# Substitutions in an antibody against a four-helix bundle protein

The target is a four-helix bundle protein from Verrucomicrobiales: MDPEPTKTFEDLEAWKSGREFRIFVFRNILPILTKAREYDLGDQLKRSSRSVTHNIAEGHGRFHFLDNYRFCSQARGSLNEVLDQIITCHDDSLISNDLYESGRDHFNKTLRILNGYMSWLKRSAQQQAPKKPLN

The starting antibody Fv, with residues marked VH or VL and numbered sequentially along each chain, is: VH: EVQLVESGGGLVQPGGSLRLSCATSGFTFSIFEMSWVRQPPGKALEWLGFIEDEVGGSTTEYSASVKGRFSISRDNSQSILYLQMNTLRAEDSATYYCARTRIYTYGMDYWGQGTSVTVSS VL: DIVMTQSPSSLAVSAGEKVTMSCKSSQSLRNRFDGMNALAWYQQKPGQSPKLLIYWASNRQSGVPDRFTGSGSGTDFTLTINGVQAEDLAVYYCKQFYSGFTFGGGTKLELK

Folding the sequences together gives this model.
Amino acid sequence: MDPEPTKTFEDLEAWKSGREFRIFVFRNILPILTKAREYDLGDQLKRSSRSVTHNIAEGHGRFHFLDNYRFCSQARGSLNEVLDQIITCHDDSLISNDLYESGRDHFNKTLRILNGYMSWLKRSAQQQAPKKPLN
Amino acid sequence: EVQLVESGGGLVQPGGSLRLSCATSGFTFSIFEMSWVRQPPGKALEWLGFIEDEVGGSTTEYSASVKGRFSISRDNSQSILYLQMNTLRAEDSATYYCARTRIYTYGMDYWGQGTSVTVSS
Amino acid sequence: DIVMTQSPSSLAVSAGEKVTMSCKSSQSLRNRFDGMNALAWYQQKPGQSPKLLIYWASNRQSGVPDRFTGSGSGTDFTLTINGVQAEDLAVYYCKQFYSGFTFGGGTKLELK
Repeated sequence: MDPEPTKTFEDLEAWKSGREFRIFVFRNILPILTKAREYDLGDQLKRSSRSVTHNIAEGHGRFHFLDNYRFCSQARGSLNEVLDQIITCHDDSLISNDLYESGRDHFNKTLRILNGYMSWLKRSAQQQAPKKPLN
Repeated sequence: EVQLVESGGGLVQPGGSLRLSCATSGFTFSIFEMSWVRQPPGKALEWLGFIEDEVGGSTTEYSASVKGRFSISRDNSQSILYLQMNTLRAEDSATYYCARTRIYTYGMDYWGQGTSVTVSS
Repeated sequence: DIVMTQSPSSLAVSAGEKVTMSCKSSQSLRNRFDGMNALAWYQQKPGQSPKLLIYWASNRQSGVPDRFTGSGSGTDFTLTINGVQAEDLAVYYCKQFYSGFTFGGGTKLELK
């Protein structure tokens, strides 16, 4: 479905899904890493998961569709970093299989929604209708 | 070993109420969505609704057939899922299953063995 | 509401044969952005709870033998069992998850 115009970034499905993923990481994975004294991996995961929603929110504040698209592209890069770090946690036997599977589900859900939003932004930038000074 | 065990079924009169429980073990309950599905004797499966995981805010969604009469809740500290059934009718007679639901695939990958509910006067 | 129609309602085959069963939806289950089809297949053996076989129309759930194949797109979907075994005696349900969840009426597989 094409995204509807929103009042704030809080209405964006991509932001909501990214936020849920960040909360999942913070509640279920980061405490494990702290207990295991994996401070560097924990800091990386903290930064990457925060970057997902930060970039979506910043893009939403941009006037032009293509600027918004570029920030969403950065968010997608950060989303991939989160997945890599969750895979690392699983490979190092730091997290259980059910946490790993749920983490991958969160990643896939957010990626699908973010790709849909980015596709809409790109079409909107290319198909701009009669220009009115409301953007 | 993932386990889901439904309980609380039985015989109830039309218009009555019943609360089903689904005790879970062998997985991190709070990070999964959960569904209720029923099956009348000899008939097809019917999805009743689900409840989101803790991160999703534990919000609920219901099929049209039970919306307003049934409510789903969860206790993440005890790893128990609940189905409150009110205003029961004869057509609610079925085996009731709880199922673990994945957030991306929407697959119900683990099911309980079911509990029987019979609504008759 | 999306209506799911399965056919045939039952069939009987010999062990080792290929089985094909149909699931049709009243509207397309295909997501226009990623092309993925919101359909799953479940197996229910006599006296047992359902078991997930296939998700996203064609992806096998972990532990499901590769003789089970899901295919189709849009409104028409097929479950194929290539080389039916005695343990495959069951009712097979499709389920849409495009808007809410709806199960089909089921296809009962019997062995001769």

All structures and binding outcomes here are computed rather than measured.

## VH I31->L / VH V55->R / VL D34->Y

VH I31 rests against target F24, L99 and S102, VH V55 meets E20, I23 and F24, and VL D34 salt-bridges R112. How do these substitutions alter recognition?

Predicted recognition worsens sharply, with no reliable placement. Arginine may suit the largely nonpolar patch poorly, and tyrosine cannot keep the salt bridge.

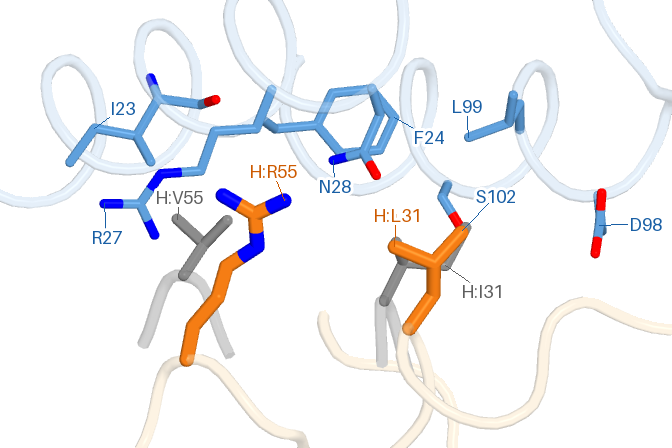
VH V55->R / VH I31->L near target I23, F24 and L99, with old side chains gray, new ones orange and target residues blue. Each close-up shows one of several predicted models, with close polar atoms joined by dashes; a bond that most other predictions lack is treated as absent in the text.

## VH F32->Y / VH R102->H / VL R32->I

VH F32 touches target D98, VH R102 pairs with E101 and D105, and VL R32 lies near the like-charged R123. How would you rate this variant?

Most likely very harmful: the modelled complex is uncertain. Mostly neutral histidine probably sacrifices the salt bridges.

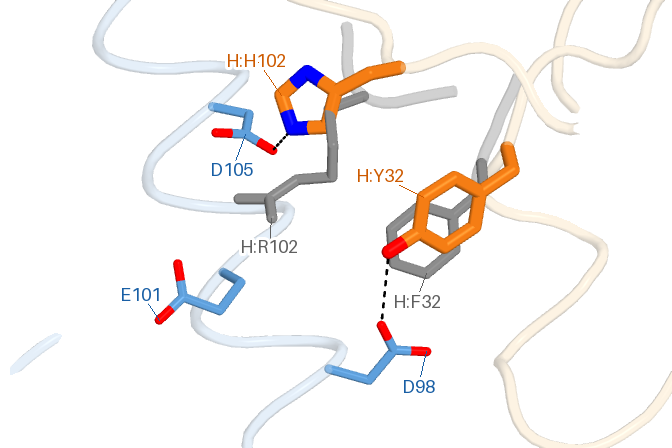
VH R102->H / VH F32->Y beside target D98, E101 and D105.

## VH I31->E / VH I103->L / VL N31->G

VH I31 contacts target F24, L99 and S102, VH I103 contacts D105 and H106, and VL N31 grazes R112. What do you expect relative to the baseline?

Binding is likely much impaired, and no convincing pose emerges. Glutamate may be unwelcome between nonpolar side chains and target D98.

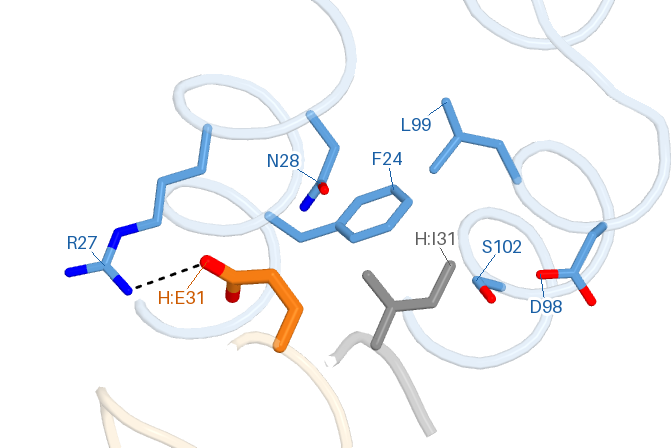
VH I31->E beside target F24, D98 and L99.

## VL N31->Y / VL M36->K

VL N31 only brushes target R112, and VL M36 has no lasting contact. Is binding worse or better?

Better, as predicted, so this becomes the baseline. VL Y31 and VL F33 now lie against R112, VL K36 grazes it, and VL D34 loses its packing there. Aromatic rings plausibly suit arginine's flat, charged end.

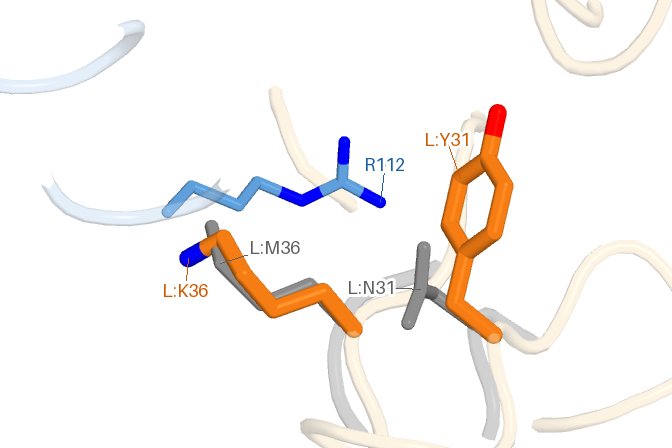
VL N31->Y / VL M36->K beside target R112.

## VH E33->A / VH D53->S / VH R102->K

VH E33 has no persistent partner, VH D53 skims target H106, and VH R102 bridges E101 and D105. Does this variant favour or disfavour binding?

It favours predicted binding and is carried forward. VH K102 rests on D105, VH R100 pairs with E101, and VH F32 reaches S102, although VH E52 nears the like-charged E20. Neither VH A33 nor VH S53 holds a contact, but shedding acids may help against this acidic surface.

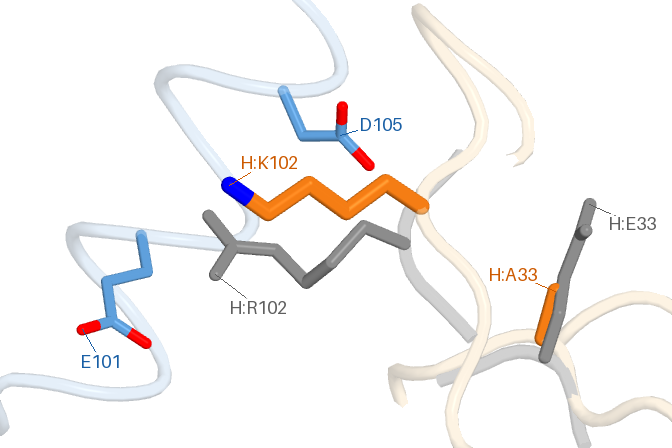
VH R102->K / VH E33->A with target E101 and D105.

## VH T28->K / VH F32->Q

VH T28 hydrogen-bonds to target D98, while VH F32 leans on D98 and S102. What happens to recognition?

It is predicted to worsen greatly, leaving the pose unresolved. Losing both hydroxyl and ring may undo the fit around D98.

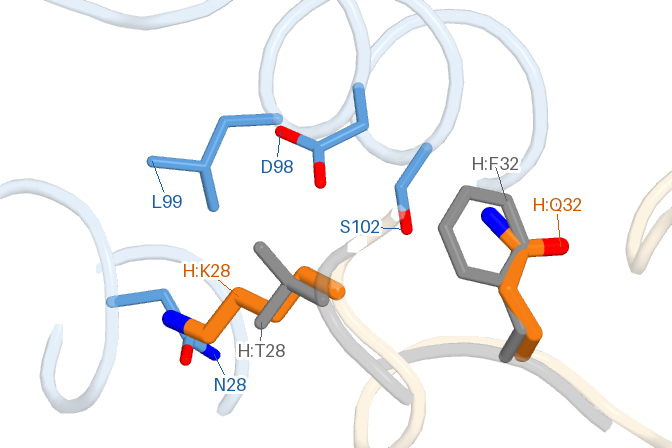
VH T28->K / VH F32->Q, overlaid on the earlier pose, near target D98 and S102.

## VH E52->R / VL F33->D / VL W56->G

VH E52 sits near target E20, VL F33 contacts R112 and G116, and VL W56 also meets R112. Is this modification beneficial or harmful?

Very harmful, most likely, with no dependable pose. Stripping aromatic rings from around R112 may outweigh any improved charge matching.

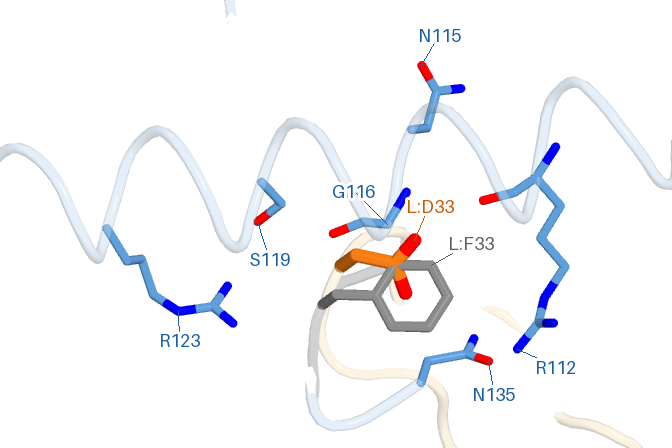
VL F33->D, overlaid on the earlier pose, near target R112, N115 and G116.

## VH I103->L / VL Y31->M / VL D34->S

VH I103 fits against target D105, H106 and K109, VL Y31 touches R112, and VL D34 salt-bridges it. How should this compare with the baseline?

Expected binding is far poorer, and the placement is uncertain. Losing the ring and charge at R112 could explain it, as could leucine's different branching.

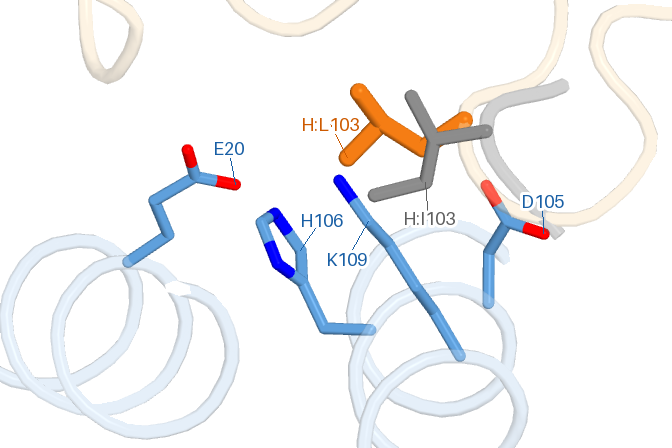
VH I103->L beside target D105, H106 and K109.

## VL Q61->A / VL F97->Y

Neither original residue consistently touches the target. Does binding get worse or better?

Better in the prediction, making this the baseline. Neither replacement holds a contact either, so contacts do not explain the gain.

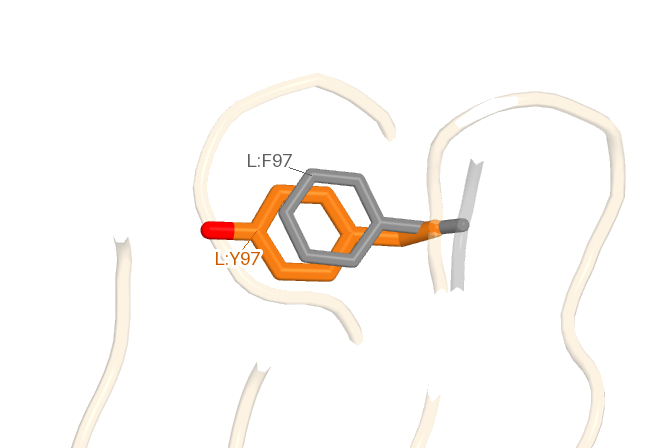
VL F97->Y, with the old binder overlaid on the new pose and no target residue close enough to draw.

## VH I31->P / VL F33->L / VL W56->F / VL Y98->W

VH I31 contacts target D98, L99 and S102, bonding to S102 through the backbone. VL F33 meets N115, VL W56 grazes N108, and VL Y98 lacks a regular partner. Do these substitutions favour binding?

They strongly disfavour predicted binding. VH P31 merely brushes S102, while VL L33 and VL F56 keep their predecessors' contacts. VL W98 skims R112 and VL R32 bonds to S119, but the packing and backbone bond lost with proline probably matter more.

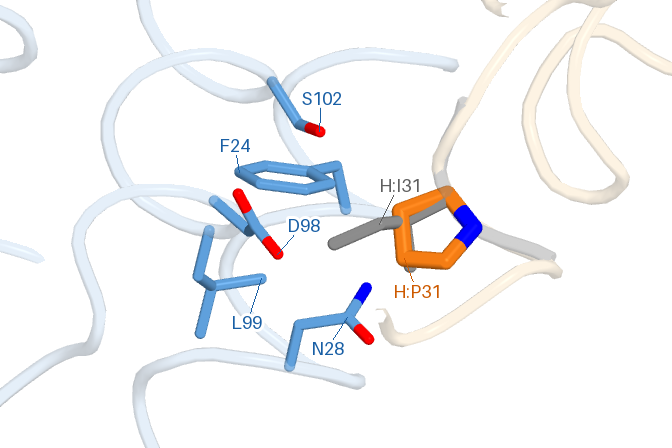
VH I31->P beside target D98, L99 and S102.

## VH I31->L / VH Y106->K / VL R32->Y / VL A38->S

VH I31 lies against target D98, L99 and S102, VH Y106 just reaches E101, and neither VL residue holds a contact. How does recognition change?

Predicted recognition improves, and this becomes the baseline. VH L31 reaches F24 while keeping the S102 backbone bond, VH K106 salt-bridges E101, and VH T105 settles against D105 and N108. The VL replacements stay unengaged, suggesting that the VH pair contributes more.

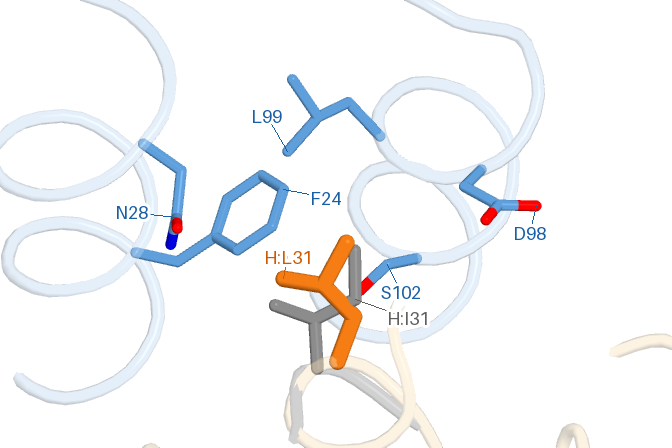
VH I31->L beside target F24, L99 and S102.

## VH K102->R / VL Y31->N

In this baseline, VH K102 salt-bridges target E101 and VL Y31 lies against R112. How would you rate restoring the starting residues?

Harmful, most likely. In the model, VH R102 bridges E101 and D105 and VL N31 still meets R112. However, VH L31 loses its S102 backbone bond and VH E52 its K109 salt bridge, possibly outweighing the gains.

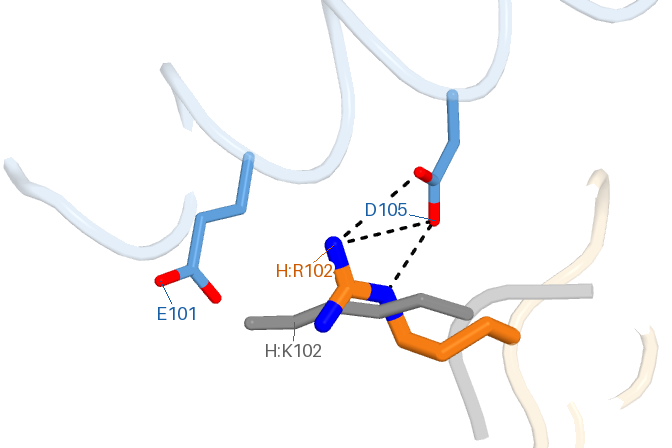
VH K102->R beside target E101 and D105.

## VH T28->R / VH L31->K / VL Y31->D / VL W56->L

VH T28 bonds to target D98, VH L31 nestles against F24, D98 and L99, VL Y31 meets R112, and VL W56 skims N108. What outcome would you expect?

Binding is likely far below the baseline, with no trustworthy pose. Placing a charge against F24 and L99 is one plausible cause.

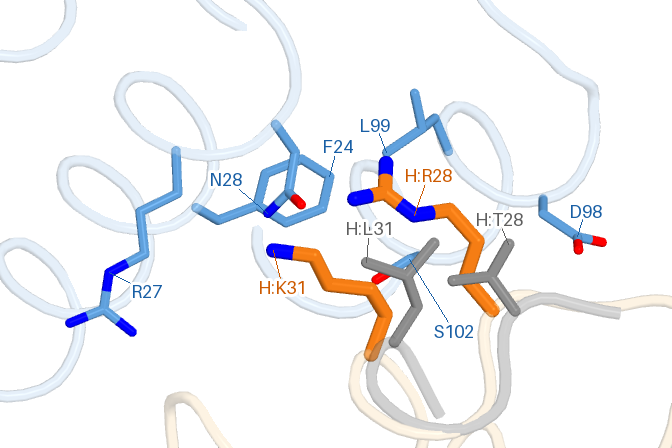
VH L31->K / VH T28->R, overlaid on the earlier pose, near target F24, D98 and L99.

## VH F32->D / VL S38->D

VH F32 rests on target D98, while VL S38 has no stable contact. Is binding better or worse with these aspartates?

Worse, as modelled. VH D32 hydrogen-bonds to S102 and VL D38 pairs with R112, but VH T28 and VH L31 lose their hold on D98, and VH L31 also leaves L99. Repulsion from D98 may shift the loop.

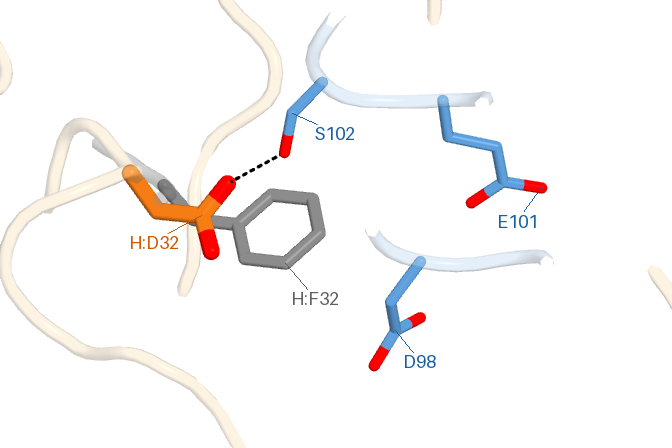
VH F32->D beside target D98, E101 and S102.

## VH G56->Y / VH K102->R

VH G56 lightly contacts target E20, and VH K102 pairs with E101. Is binding favoured or disfavoured?

It is strongly disfavoured in the prediction. VH Y56 gains contacts with E20, H106 and K109, and VH R102 keeps the E101 bridge, but VH V55 loses I23. Tyrosine's bulk may displace its neighbour, though the contacts hardly explain so large a drop.

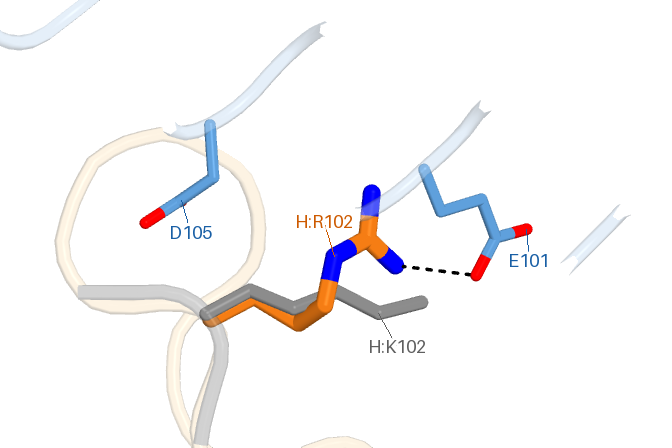
VH K102->R with target E101 and D105.

## VH F27->H / VH K106->E

VH F27 grazes target D98, and VH K106 salt-bridges E101. How should this variant fare against the baseline?

Predicted binding is impaired. VH H27 still grazes D98, but VH E106 has no lasting contact, probably because E101 repels it.

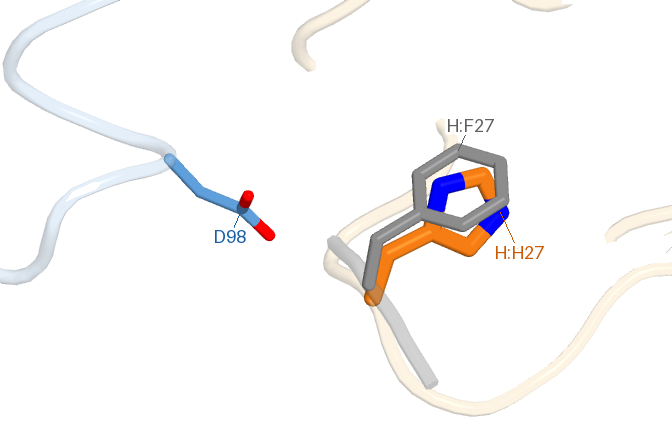
VH F27->H beside target D98.

## The resulting design

The best design is the baseline established by VH I31->L / VH Y106->K / VL R32->Y / VL A38->S. It also retains VH E33->A / VH D53->S / VH R102->K and VL N31->Y / VL M36->K / VL Q61->A / VL F97->Y, and is predicted to bind far better than the start.

Its sequence is: VH: EVQLVESGGGLVQPGGSLRLSCATSGFTFSLFAMSWVRQPPGKALEWLGFIESEVGGSTTEYSASVKGRFSISRDNSQSILYLQMNTLRAEDSATYYCARTKIYTKGMDYWGQGTSVTVSS VL: DIVMTQSPSSLAVSAGEKVTMSCKSSQSLRYYFDGKNSLAWYQQKPGQSPKLLIYWASNRASGVPDRFTGSGSGTDFTLTINGVQAEDLAVYYCKQYYSGFTFGGGTKLELK

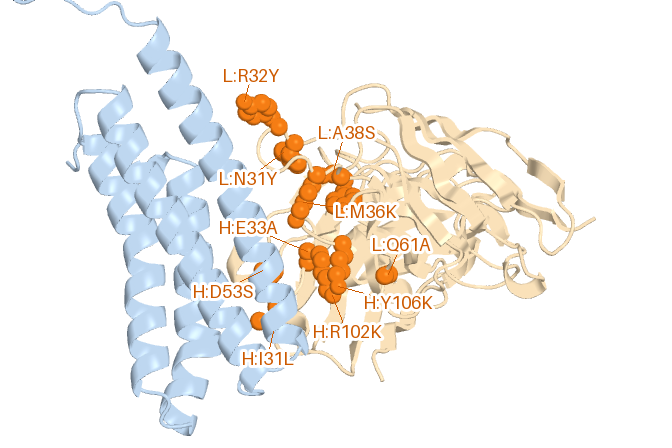
The final complex, with the target pale blue, the binder pale orange and side chains that differ from the start as orange spheres.

## What this target wants from a binder

Because the substitutions come in groups, individual preferences are inferences. The predictions favour positive side chains facing the target's acidic stretch: VH R100 at D98, and lysines at VH 102 and 106 beside E101. VH I103, VH Y104 and VH T105 anchor target D105 through backbone hydrogen bonds.

They also favour nonpolar VH L31 and VH V55 around target F24, with VH T28 and aromatic VH F32 at D98. Aromatic VL Y31 covers target R112, and VL F33 covers N115 and S119.

Variants fare worse with charge or proline at VH 31, acid at VH 32 or 106, bulky replacements at VH 55 or 56, or fewer rings near target R112. Avoid trading established contacts for new ones, since an added salt bridge can still accompany poorer predicted binding.